# An antibody Fv against a Streptomyces anti-sigma factor antagonist

Our starting design was an antibody Fv that sat across the helices and adjoining loops of a Streptomyces anti-sigma factor antagonist, with the heavy chain making most of the contacts. Nothing here was measured: every structure and outcome is a computational prediction.

The target: MHPEFHIRHHDERDWTVIEIRGEVDVHTVPRIREDLGKKIQAGRHRLIVDLTDTTFMDSTGLGLLVSVHKRIRARAGALRLVIVNPDIRQIFTITSLDQIFPIYGSTQAALA

The starting design: VH: QITLKESGPTLVKPTQTLTLTCTFSGFSSSSRQALDSWIRQPPGKALEWLASIFGEALKMYNPSLKSRLTVTKDTSKNQVVLTMTNMDPVDTATYYCARELISGEYYWGQGTLVTVSS VL: DIQMTQSPSSLSTSVGDRVTITCRASQDINNRLAWYQQKPGKAPKLLIYDASNLQSGVASRFSGSGSGTDFTFTISSLQPEDVATYFCQQYYSLPLTFGQGTKLEIK

Structure prediction before any mutation:
Amino acid sequence: MHPEFHIRHHDERDWTVIEIRGEVDVHTVPRIREDLGKKIQAGRHRLIVDLTDTTFMDSTGLGLLVSVHKRIRARAGALRLVIVNPDIRQIFTITSLDQIFPIYGSTQAALA
Amino acid sequence: QITLKESGPTLVKPTQTLTLTCTFSGFSSSSRQALDSWIRQPPGKALEWLASIFGEALKMYNPSLKSRLTVTKDTSKNQVVLTMTNMDPVDTATYYCARELISGEYYWGQGTLVTVSS
Amino acid sequence: DIQMTQSPSSLSTSVGDRVTITCRASQDINNRLAWYQQKPGKAPKLLIYDASNLQSGVASRFSGSGSGTDFTFTISSLQPEDVATYFCQQYYSLPLTFGQGTKLEIK
Repeated sequence: MHPEFHIRHHDERDWTVIEIRGEVDVHTVPRIREDLGKKIQAGRHRLIVDLTDTTFMDSTGLGLLVSVHKRIRARAGALRLVIVNPDIRQIFTITSLDQIFPIYGSTQAALA
Repeated sequence: QITLKESGPTLVKPTQTLTLTCTFSGFSSSSRQALDSWIRQPPGKALEWLASIFGEALKMYNPSLKSRLTVTKDTSKNQVVLTMTNMDPVDTATYYCARELISGEYYWGQGTLVTVSS
Repeated sequence: DIQMTQSPSSLSTSVGDRVTITCRASQDINNRLAWYQQKPGKAPKLLIYDASNLQSGVASRFSGSGSGTDFTFTISSLQPEDVATYFCQQYYSLPLTFGQGTKLEIK
């Protein structure tokens, strides 16, 4: 049970912003995958995944983001991340995924 | 006390498959957020990165060796396993495992020498 | 692949001397560079990370500087226990790559 986990989304200009609160792991990734997959299938290929309120991320979460990146790149889209929590940011640094994903400190910065 | 211990055969014949296990002890943080790597060093030569695994699912391989390598992690056993197929005498090296934590702490095992010879 | 070139390949100097080793990357790696010490028969020991940050528990006579493509590792006053091979490693992009090492000896 993940009482604080939820996904919200809204559109900003030509970007679809997906806000993820709580833990991103084996228990929550299936719901996130389904939501992101529906957005991509509906033609939304410019995505901002906002992890500002994400408290934990493991390899299942990273694998999801890598797979979404591949799908979006195949459609000439763009995937941007918003990360504020330094522990979450460090996961991307040690895996060198920060060289693949553009990471921003705020949704405003990601939209610019 | 924190330890990494490489285990597996020390002598392998050409064409055989090498399986090495790294066993982690003494870590207080979850290995689901650890980056674990296999690195080798041929005698007198530079270190060569082979593979890394973050948690159980995110795997990265040296492209020059990717077809020969498999890395897995079992977080419940605190083990990371490397499999390398079709061994050749040029693969003779000391094989190390290493772990990086999100805290910035970084640990190496003592290494195990693997000799590939008829 | 990012090539890491160290200079010199070996160095013989006296206790108390200042030691300088350089590492050049074949492309911009920002500050994503580590320096290691390796003694014979032992695992590498991390000394410096992110080009200039001293790892916890490492003596202050060790330092690093640089960014982009050119990096310098310095021992301010060589001690007998510093006899080892030193090498750099980039972790800017995969594959992770290492310098060939600099063997440091005392005259």

I will mark antibody residues H: or L: for the heavy or light chain and leave target residues unprefixed. Numbering is sequential along each chain.

In the middle of the site, H:Phe54 lay against Asp58, Ser59, Leu62, Ile91, Ile94 and Thr95. Its neighbours in CDR-H2 hydrogen-bonded to Ser59 through their backbone. On one side, H:Gln33 met Phe56 and Met57, and H:Arg32 formed a salt bridge with Asp58. On the other, the light chain reached Thr93, Asp98 and Gln99.

Each round tested one substitution against the best design up to that point, which I will call the reference.

## The surroundings of Ile94

Round 1 tested H:Ile102Arg in CDR-H3, where the isoleucine grazed Asp87, Gln90, Ile91 and Ile94. The modelled interface deteriorated. Arginine lay against Gln90 and Ile91 and hydrogen-bonded to the backbone of Asp87, while the H:Arg32 salt bridge disappeared. A charged group may have been a poor match for this partly hydrophobic patch.

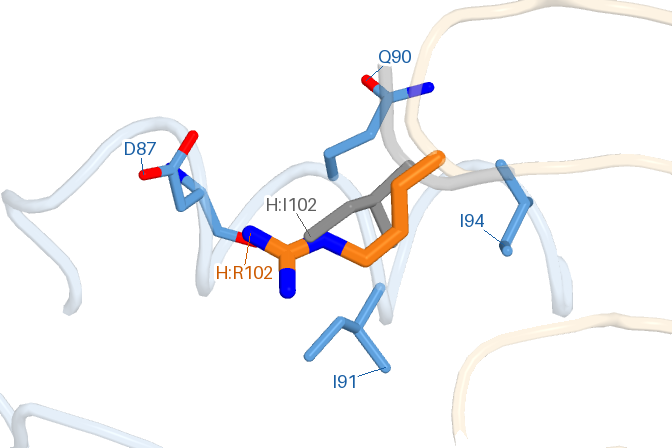
H:Ile102Arg, with the old side chain in gray, the new one in orange, and target residues Asp87, Gln90, Ile91 and Ile94 in blue. In every panel, a dashed line is a polar contact in that particular model; the text goes by what most predictions agree on, which may be fewer bonds.

Round 2 brought L:Leu96Arg in CDR-L3, replacing a leucine with no consistent target contact. Predicted binding was improved, and this became the reference. The arginine hydrogen-bonded to the backbone of Ile94. Carbonyls near a helix end often lack a partner, and a long hydrogen-bond donor probably supplied what leucine could not.

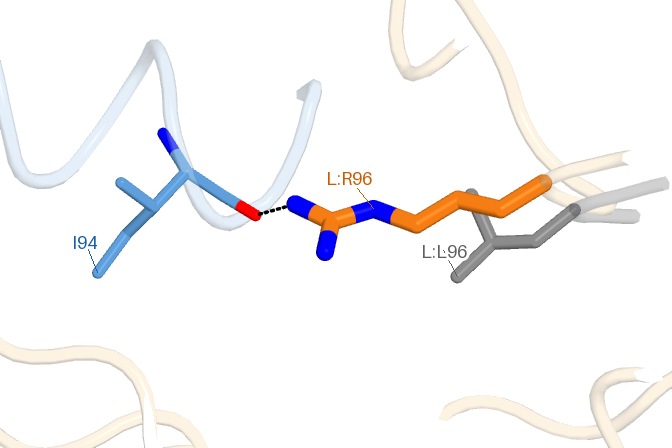
L:Leu96Arg beside target Ile94.

In round 3, H:Leu35Phe enlarged a CDR-H1 residue that rested on Ile94. Predicted binding was essentially unchanged, so leucine stayed. The ring reached both Ile94 and Thr95, and H:Met60 met Leu97, but the extra contact brought no clear benefit.

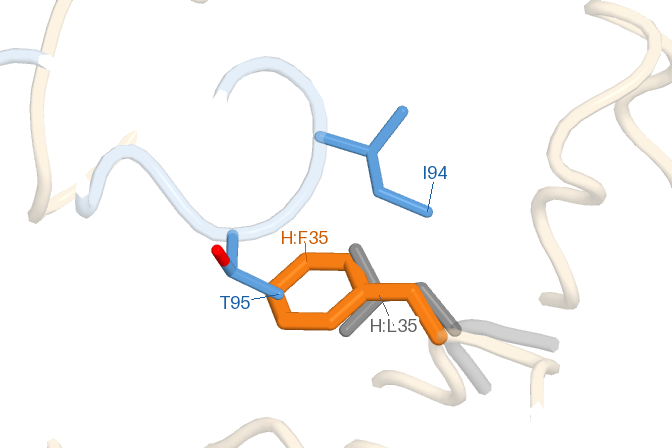
H:Leu35Phe with target Ile94 and Thr95.

Round 4, L:Arg96Phe, exchanged the arginine bonded to the Ile94 backbone for an aromatic residue. This was expected to reduce affinity, and arginine was retained. Phenylalanine only brushed Ile94 and Ser96, and a bond gained between the H:Glu56 backbone and Ser59 did not compensate. With both leucine and phenylalanine behind arginine, hydrogen bonding seemed to matter more here than bulk.

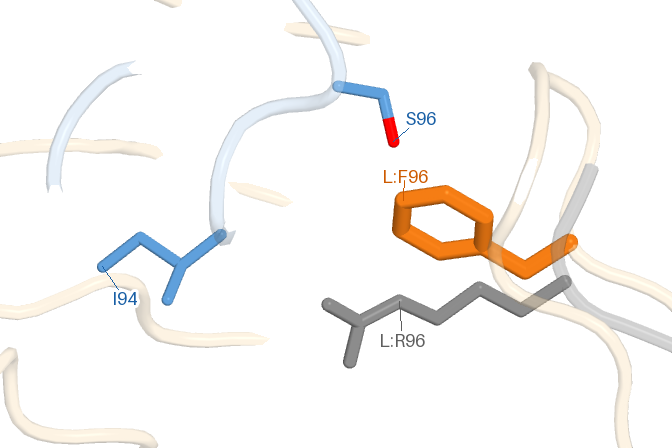
L:Arg96Phe near target Ile94 and Ser96.

## The Ser59 patch and the light-chain edge

Round 5 tested H:Phe54Ala, at the ring that spanned Asp58, Ser59, Leu62, Ile91, Ile94 and Thr95. Predicted binding was reduced. Alanine made only glancing contact with Ser59 and Thr95, while H:Ala57 lost Ser59 and H:Leu58 lost Thr95. CDR-H1 picked up contacts with Asp58, Ser59 and Ile91, but these apparently could not replace a ring bridging two helices.

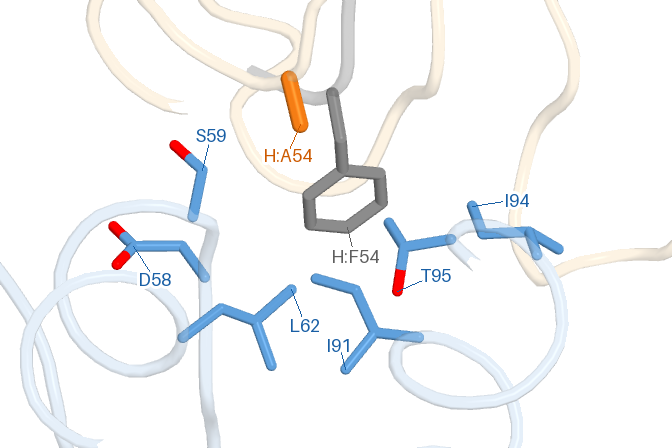
H:Phe54Ala among target Asp58, Ser59, Leu62, Ile91, Ile94 and Thr95.

In round 6, L:Tyr92Leu replaced a CDR-L3 tyrosine that leaned on Gln99 and hydrogen-bonded to it. The modelled interface improved, and the substitution joined L:Leu96Arg in the reference. Leucine still lay against Gln99, and its backbone now bonded to Ser96. The smaller side chain may have let the loop settle while preserving the packing.

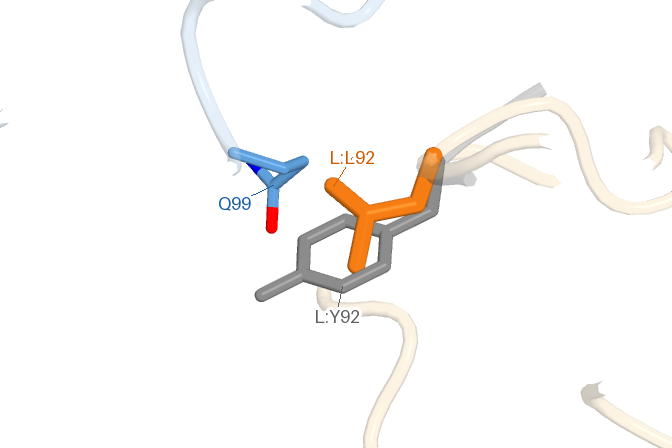
L:Tyr92Leu beside target Gln99.

Round 7 introduced H:Ala57Ile, where alanine touched Ser59 and bonded to it through the backbone. Expected affinity stayed about level, and alanine was kept. Isoleucine covered Ser59 and Thr60 but lacked the hydrogen bond, so gain and loss may have cancelled.

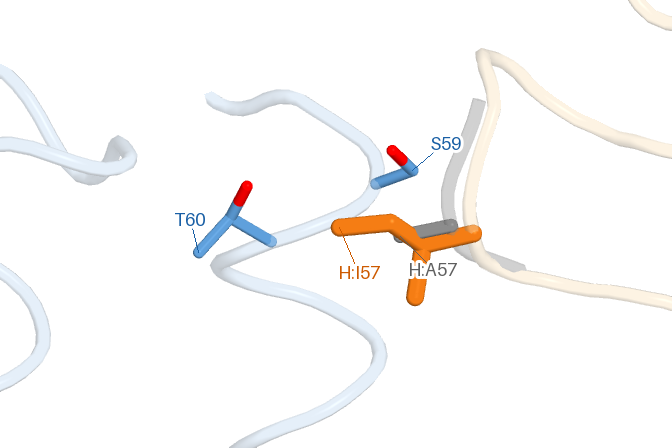
H:Ala57Ile with target Ser59 and Thr60.

Round 8, L:Asn30Ser, altered a CDR-L1 residue with no lasting hold on the target. Predicted binding hardly moved, and the reference stood. Serine made no stable contact either, suggesting that this position lay outside the working interface.

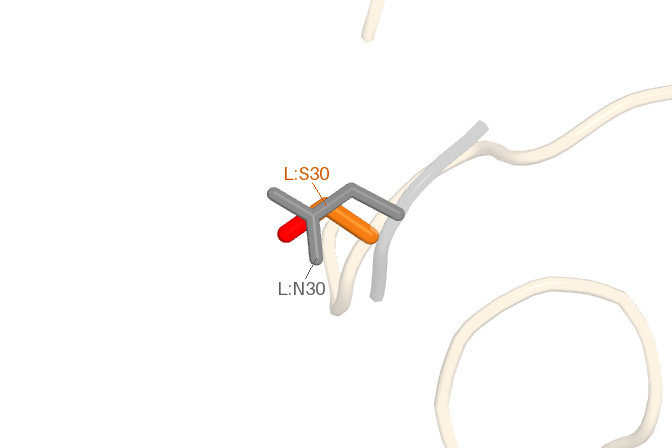
L:Asn30Ser, with no target residue near enough to be drawn.

## The stretch from Thr93 to Gln99

Round 9 tried H:Glu100His in CDR-H3, where glutamate lay against Ile94. The modelled interface was about as good as before, so glutamate remained. Histidine kept the Ile94 contact, and L:Arg96 gained a hydrogen bond to Ser96. A negative charge therefore seemed dispensable here.

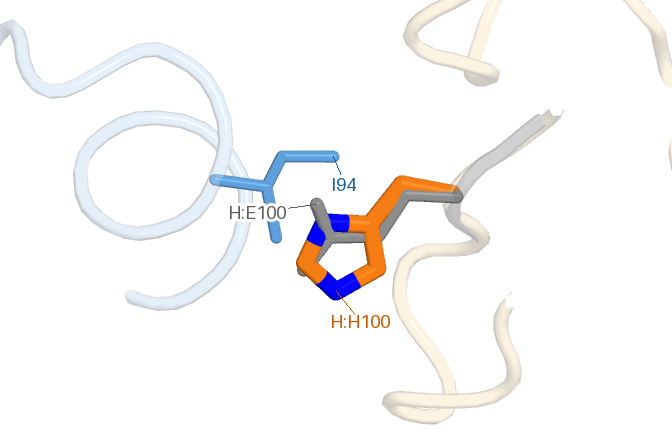
H:Glu100His next to target Ile94.

In round 10, L:Leu92Ala trimmed the leucine that rested on Gln99 and bonded through its backbone to Ser96. Predicted binding was reduced. The alanine backbone bonded to Gln99 instead, and the packing was gone. Leucine's advantage over tyrosine was thus probably more than a matter of being smaller.

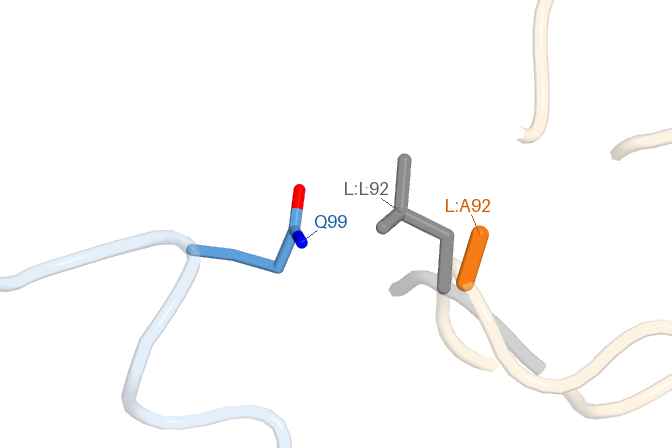
L:Leu92Ala near target Gln99.

Round 11, H:Leu58Ile, moved the branch point of a side chain touching Leu62 and Thr95. It made little difference to expected affinity and was not carried forward. Isoleucine held only Leu62, and H:Ala57 lost its bond to Ser59. New contacts may have offset this: H:Arg32 bonded to Ser59 backbone to backbone, H:Gln33 met Asp58, and L:Leu94 met Ser96.

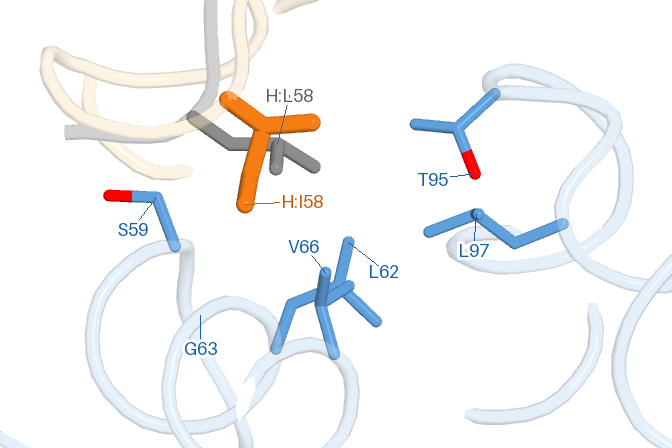
H:Leu58Ile amid target Ser59, Leu62, Val66, Thr95 and Leu97.

Round 12 tested L:Arg32Gln. This arginine had initially bonded to the Thr93 backbone and paired with Asp98, but in the current reference it only grazed Thr93. The modelled interface deteriorated. Glutamine grazed Thr93 too, and L:Arg96 gained a bond to Ser96, so the contacts did not explain the result.

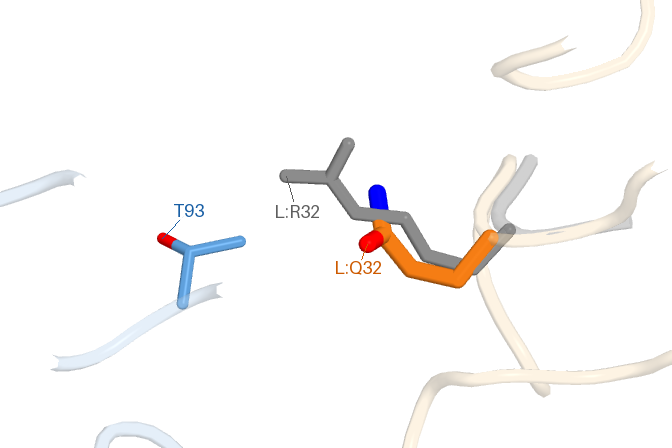
L:Arg32Gln beside target Thr93.

Round 13 revisited H:Leu35Phe, at the leucine resting on Ile94, now with L:Leu92 in place. Again predicted binding was about the same, and leucine stayed. As before, the ring added Thr95 and H:Met60 met Leu97, suggesting room for a larger residue but no need for one.

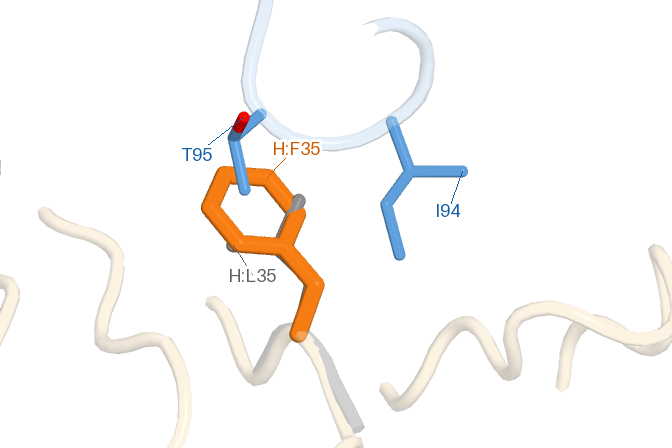
H:Leu35Phe alongside target Ile94 and Thr95.

In round 14, L:Leu92Asn put a polar residue of similar size in place of the leucine engaging Ser96 and Gln99. The substitution was expected to reduce affinity. Asparagine only skimmed both residues, without the backbone hydrogen bond. Together with tyrosine and alanine, this pointed to a preference for a medium-sized nonpolar side chain.

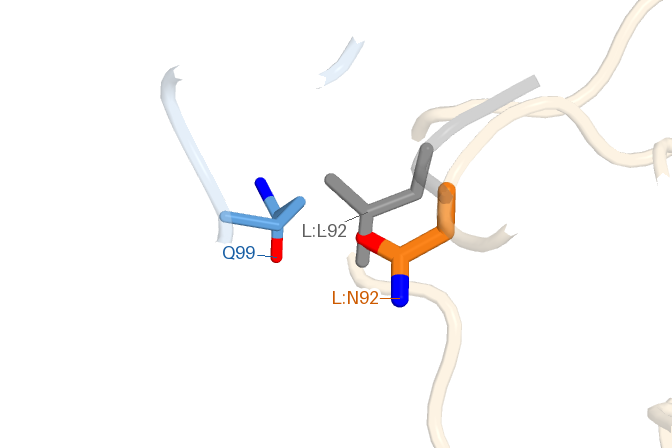
L:Leu92Asn with target Gln99.

## The helical face around Ile91

Round 15 tried H:Ile102Phe, where the isoleucine by now sat against Asp87, Gln90 and Ile91. Predicted binding was roughly unchanged, and the reference held. Phenylalanine covered Gln90, Ile91 and Ile94, and its backbone bonded to Gln90. Elsewhere, L:Ser93 met Gln99 and L:Arg96 bonded to Ser96. Why these additions brought no gain was unclear from the contacts.

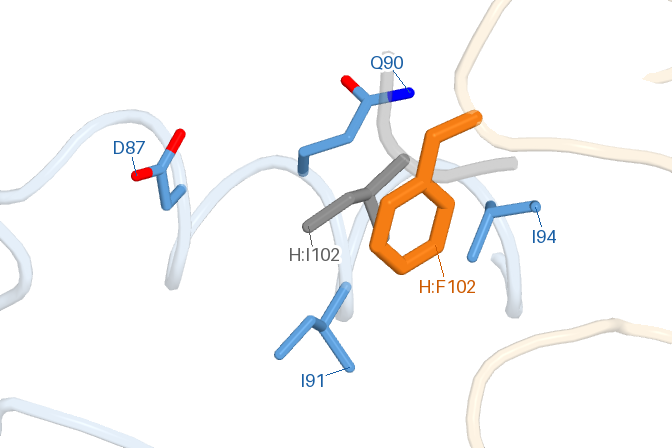
H:Ile102Phe facing target Asp87, Gln90, Ile91 and Ile94.

Round 16, H:Ile102Met, replaced that same isoleucine against Asp87, Gln90 and Ile91. This was expected to enhance affinity, and it entered the reference. Methionine lay along Gln90, Ile91 and Ile94, and L:Ser93 met Gln99. A flexible nonpolar chain may have fitted this surface more easily than a branched, aromatic or charged one. The H:Arg32 salt bridge to Asp58 disappeared here too, so its loss alone was unlikely to explain round 1.

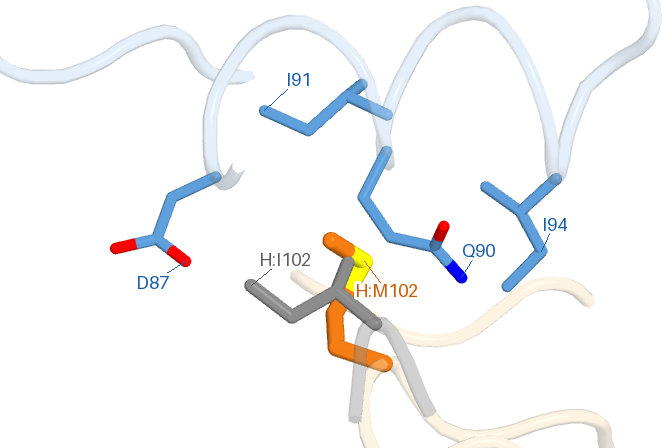
H:Ile102Met with target Asp87, Gln90, Ile91 and Ile94.

Round 17 introduced H:Phe54Thr, at the ring then touching Ser59, Leu62, Ile91, Ile94 and Thr95. The modelled interface deteriorated sharply. Threonine retained only Ser59, H:Ala57 lost its hydrogen bond, and H:Leu58 lost Thr95. As with alanine, CDR-H1 gained contacts, this time including the Asp58 salt bridge, but leaving the hydrophobic patch uncovered probably outweighed them.

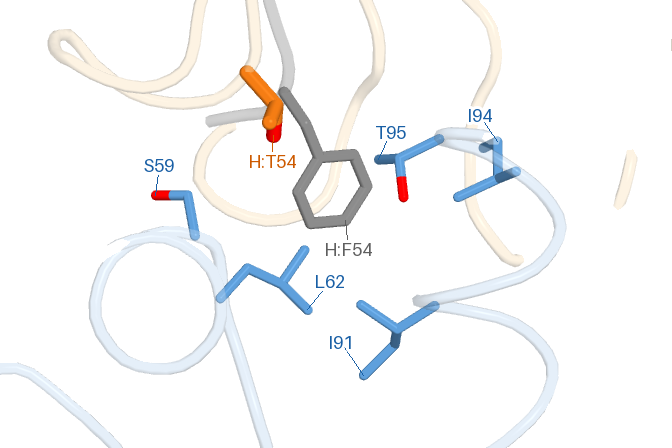
H:Phe54Thr among target Ser59, Leu62, Ile91, Ile94 and Thr95.

In round 18, H:Phe54Tyr added a hydroxyl to the ring lying on that same patch. Predicted binding was much the same, and phenylalanine was kept. Tyrosine preserved the ring's contacts, although H:Gln33 lost its hold on Phe56 and Met57. Set beside alanine and threonine, this suggested that the large aromatic surface was what counted.

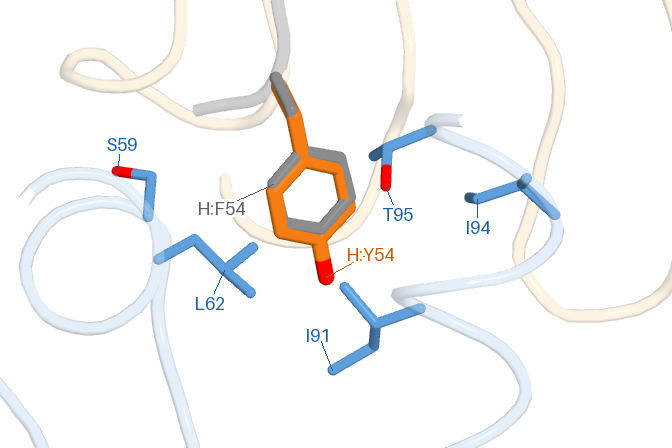
H:Phe54Tyr facing target Ser59, Leu62, Ile91, Ile94 and Thr95.

## The interface as a whole

The best design of the series carried L:Leu96Arg, L:Tyr92Leu and H:Ile102Met. Its predicted binding was greatly improved over the start, and its interface was modelled with confidence.

Its sequence: VH: QITLKESGPTLVKPTQTLTLTCTFSGFSSSSRQALDSWIRQPPGKALEWLASIFGEALKMYNPSLKSRLTVTKDTSKNQVVLTMTNMDPVDTATYYCARELMSGEYYWGQGTLVTVSS VL: DIQMTQSPSSLSTSVGDRVTITCRASQDINNRLAWYQQKPGKAPKLLIYDASNLQSGVASRFSGSGSGTDFTFTISSLQPEDVATYFCQQYLSLPRTFGQGTKLEIK

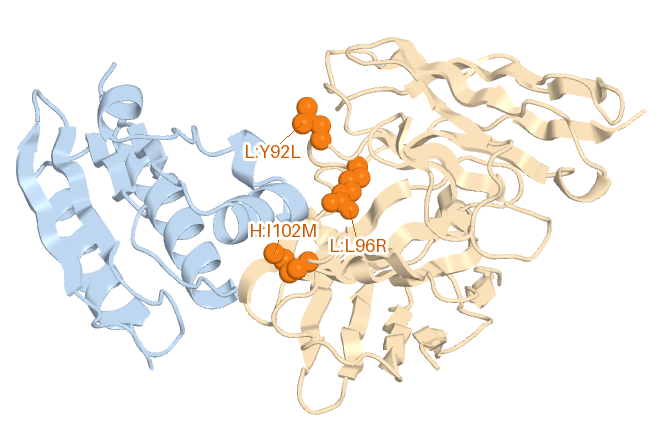
The whole final complex, with the target in pale blue, the binder in pale orange, and the side chains that differ from the start as orange spheres.

So what did this target want from a binder? The predictions favored nonpolar cover over Leu62, Ile91, Ile94 and Thr95, centred on an aromatic ring, either H:Phe54 or H:Tyr54, with the flexible H:Met102 along Gln90, Ile91 and Ile94. From the light chain, they favored a long donor, L:Arg96, reaching the Ile94 backbone, and a medium-sized nonpolar residue, L:Leu92, against Gln99. They also preferred L:Arg32 to glutamine, for no visible reason.

H:Leu35, H:Ala57, H:Leu58 and H:Glu100 supplied supporting contacts, and each tolerated the one alternative tried. The choices to avoid, according to the predictions, were a small residue in place of H:Phe54, arginine in place of H:Met102, a nonpolar residue in place of L:Arg96, and alanine, asparagine or tyrosine in place of L:Leu92. Simply adding contacts often left predicted binding where it was; the gains appeared to come from matching each side chain to the surface it faced.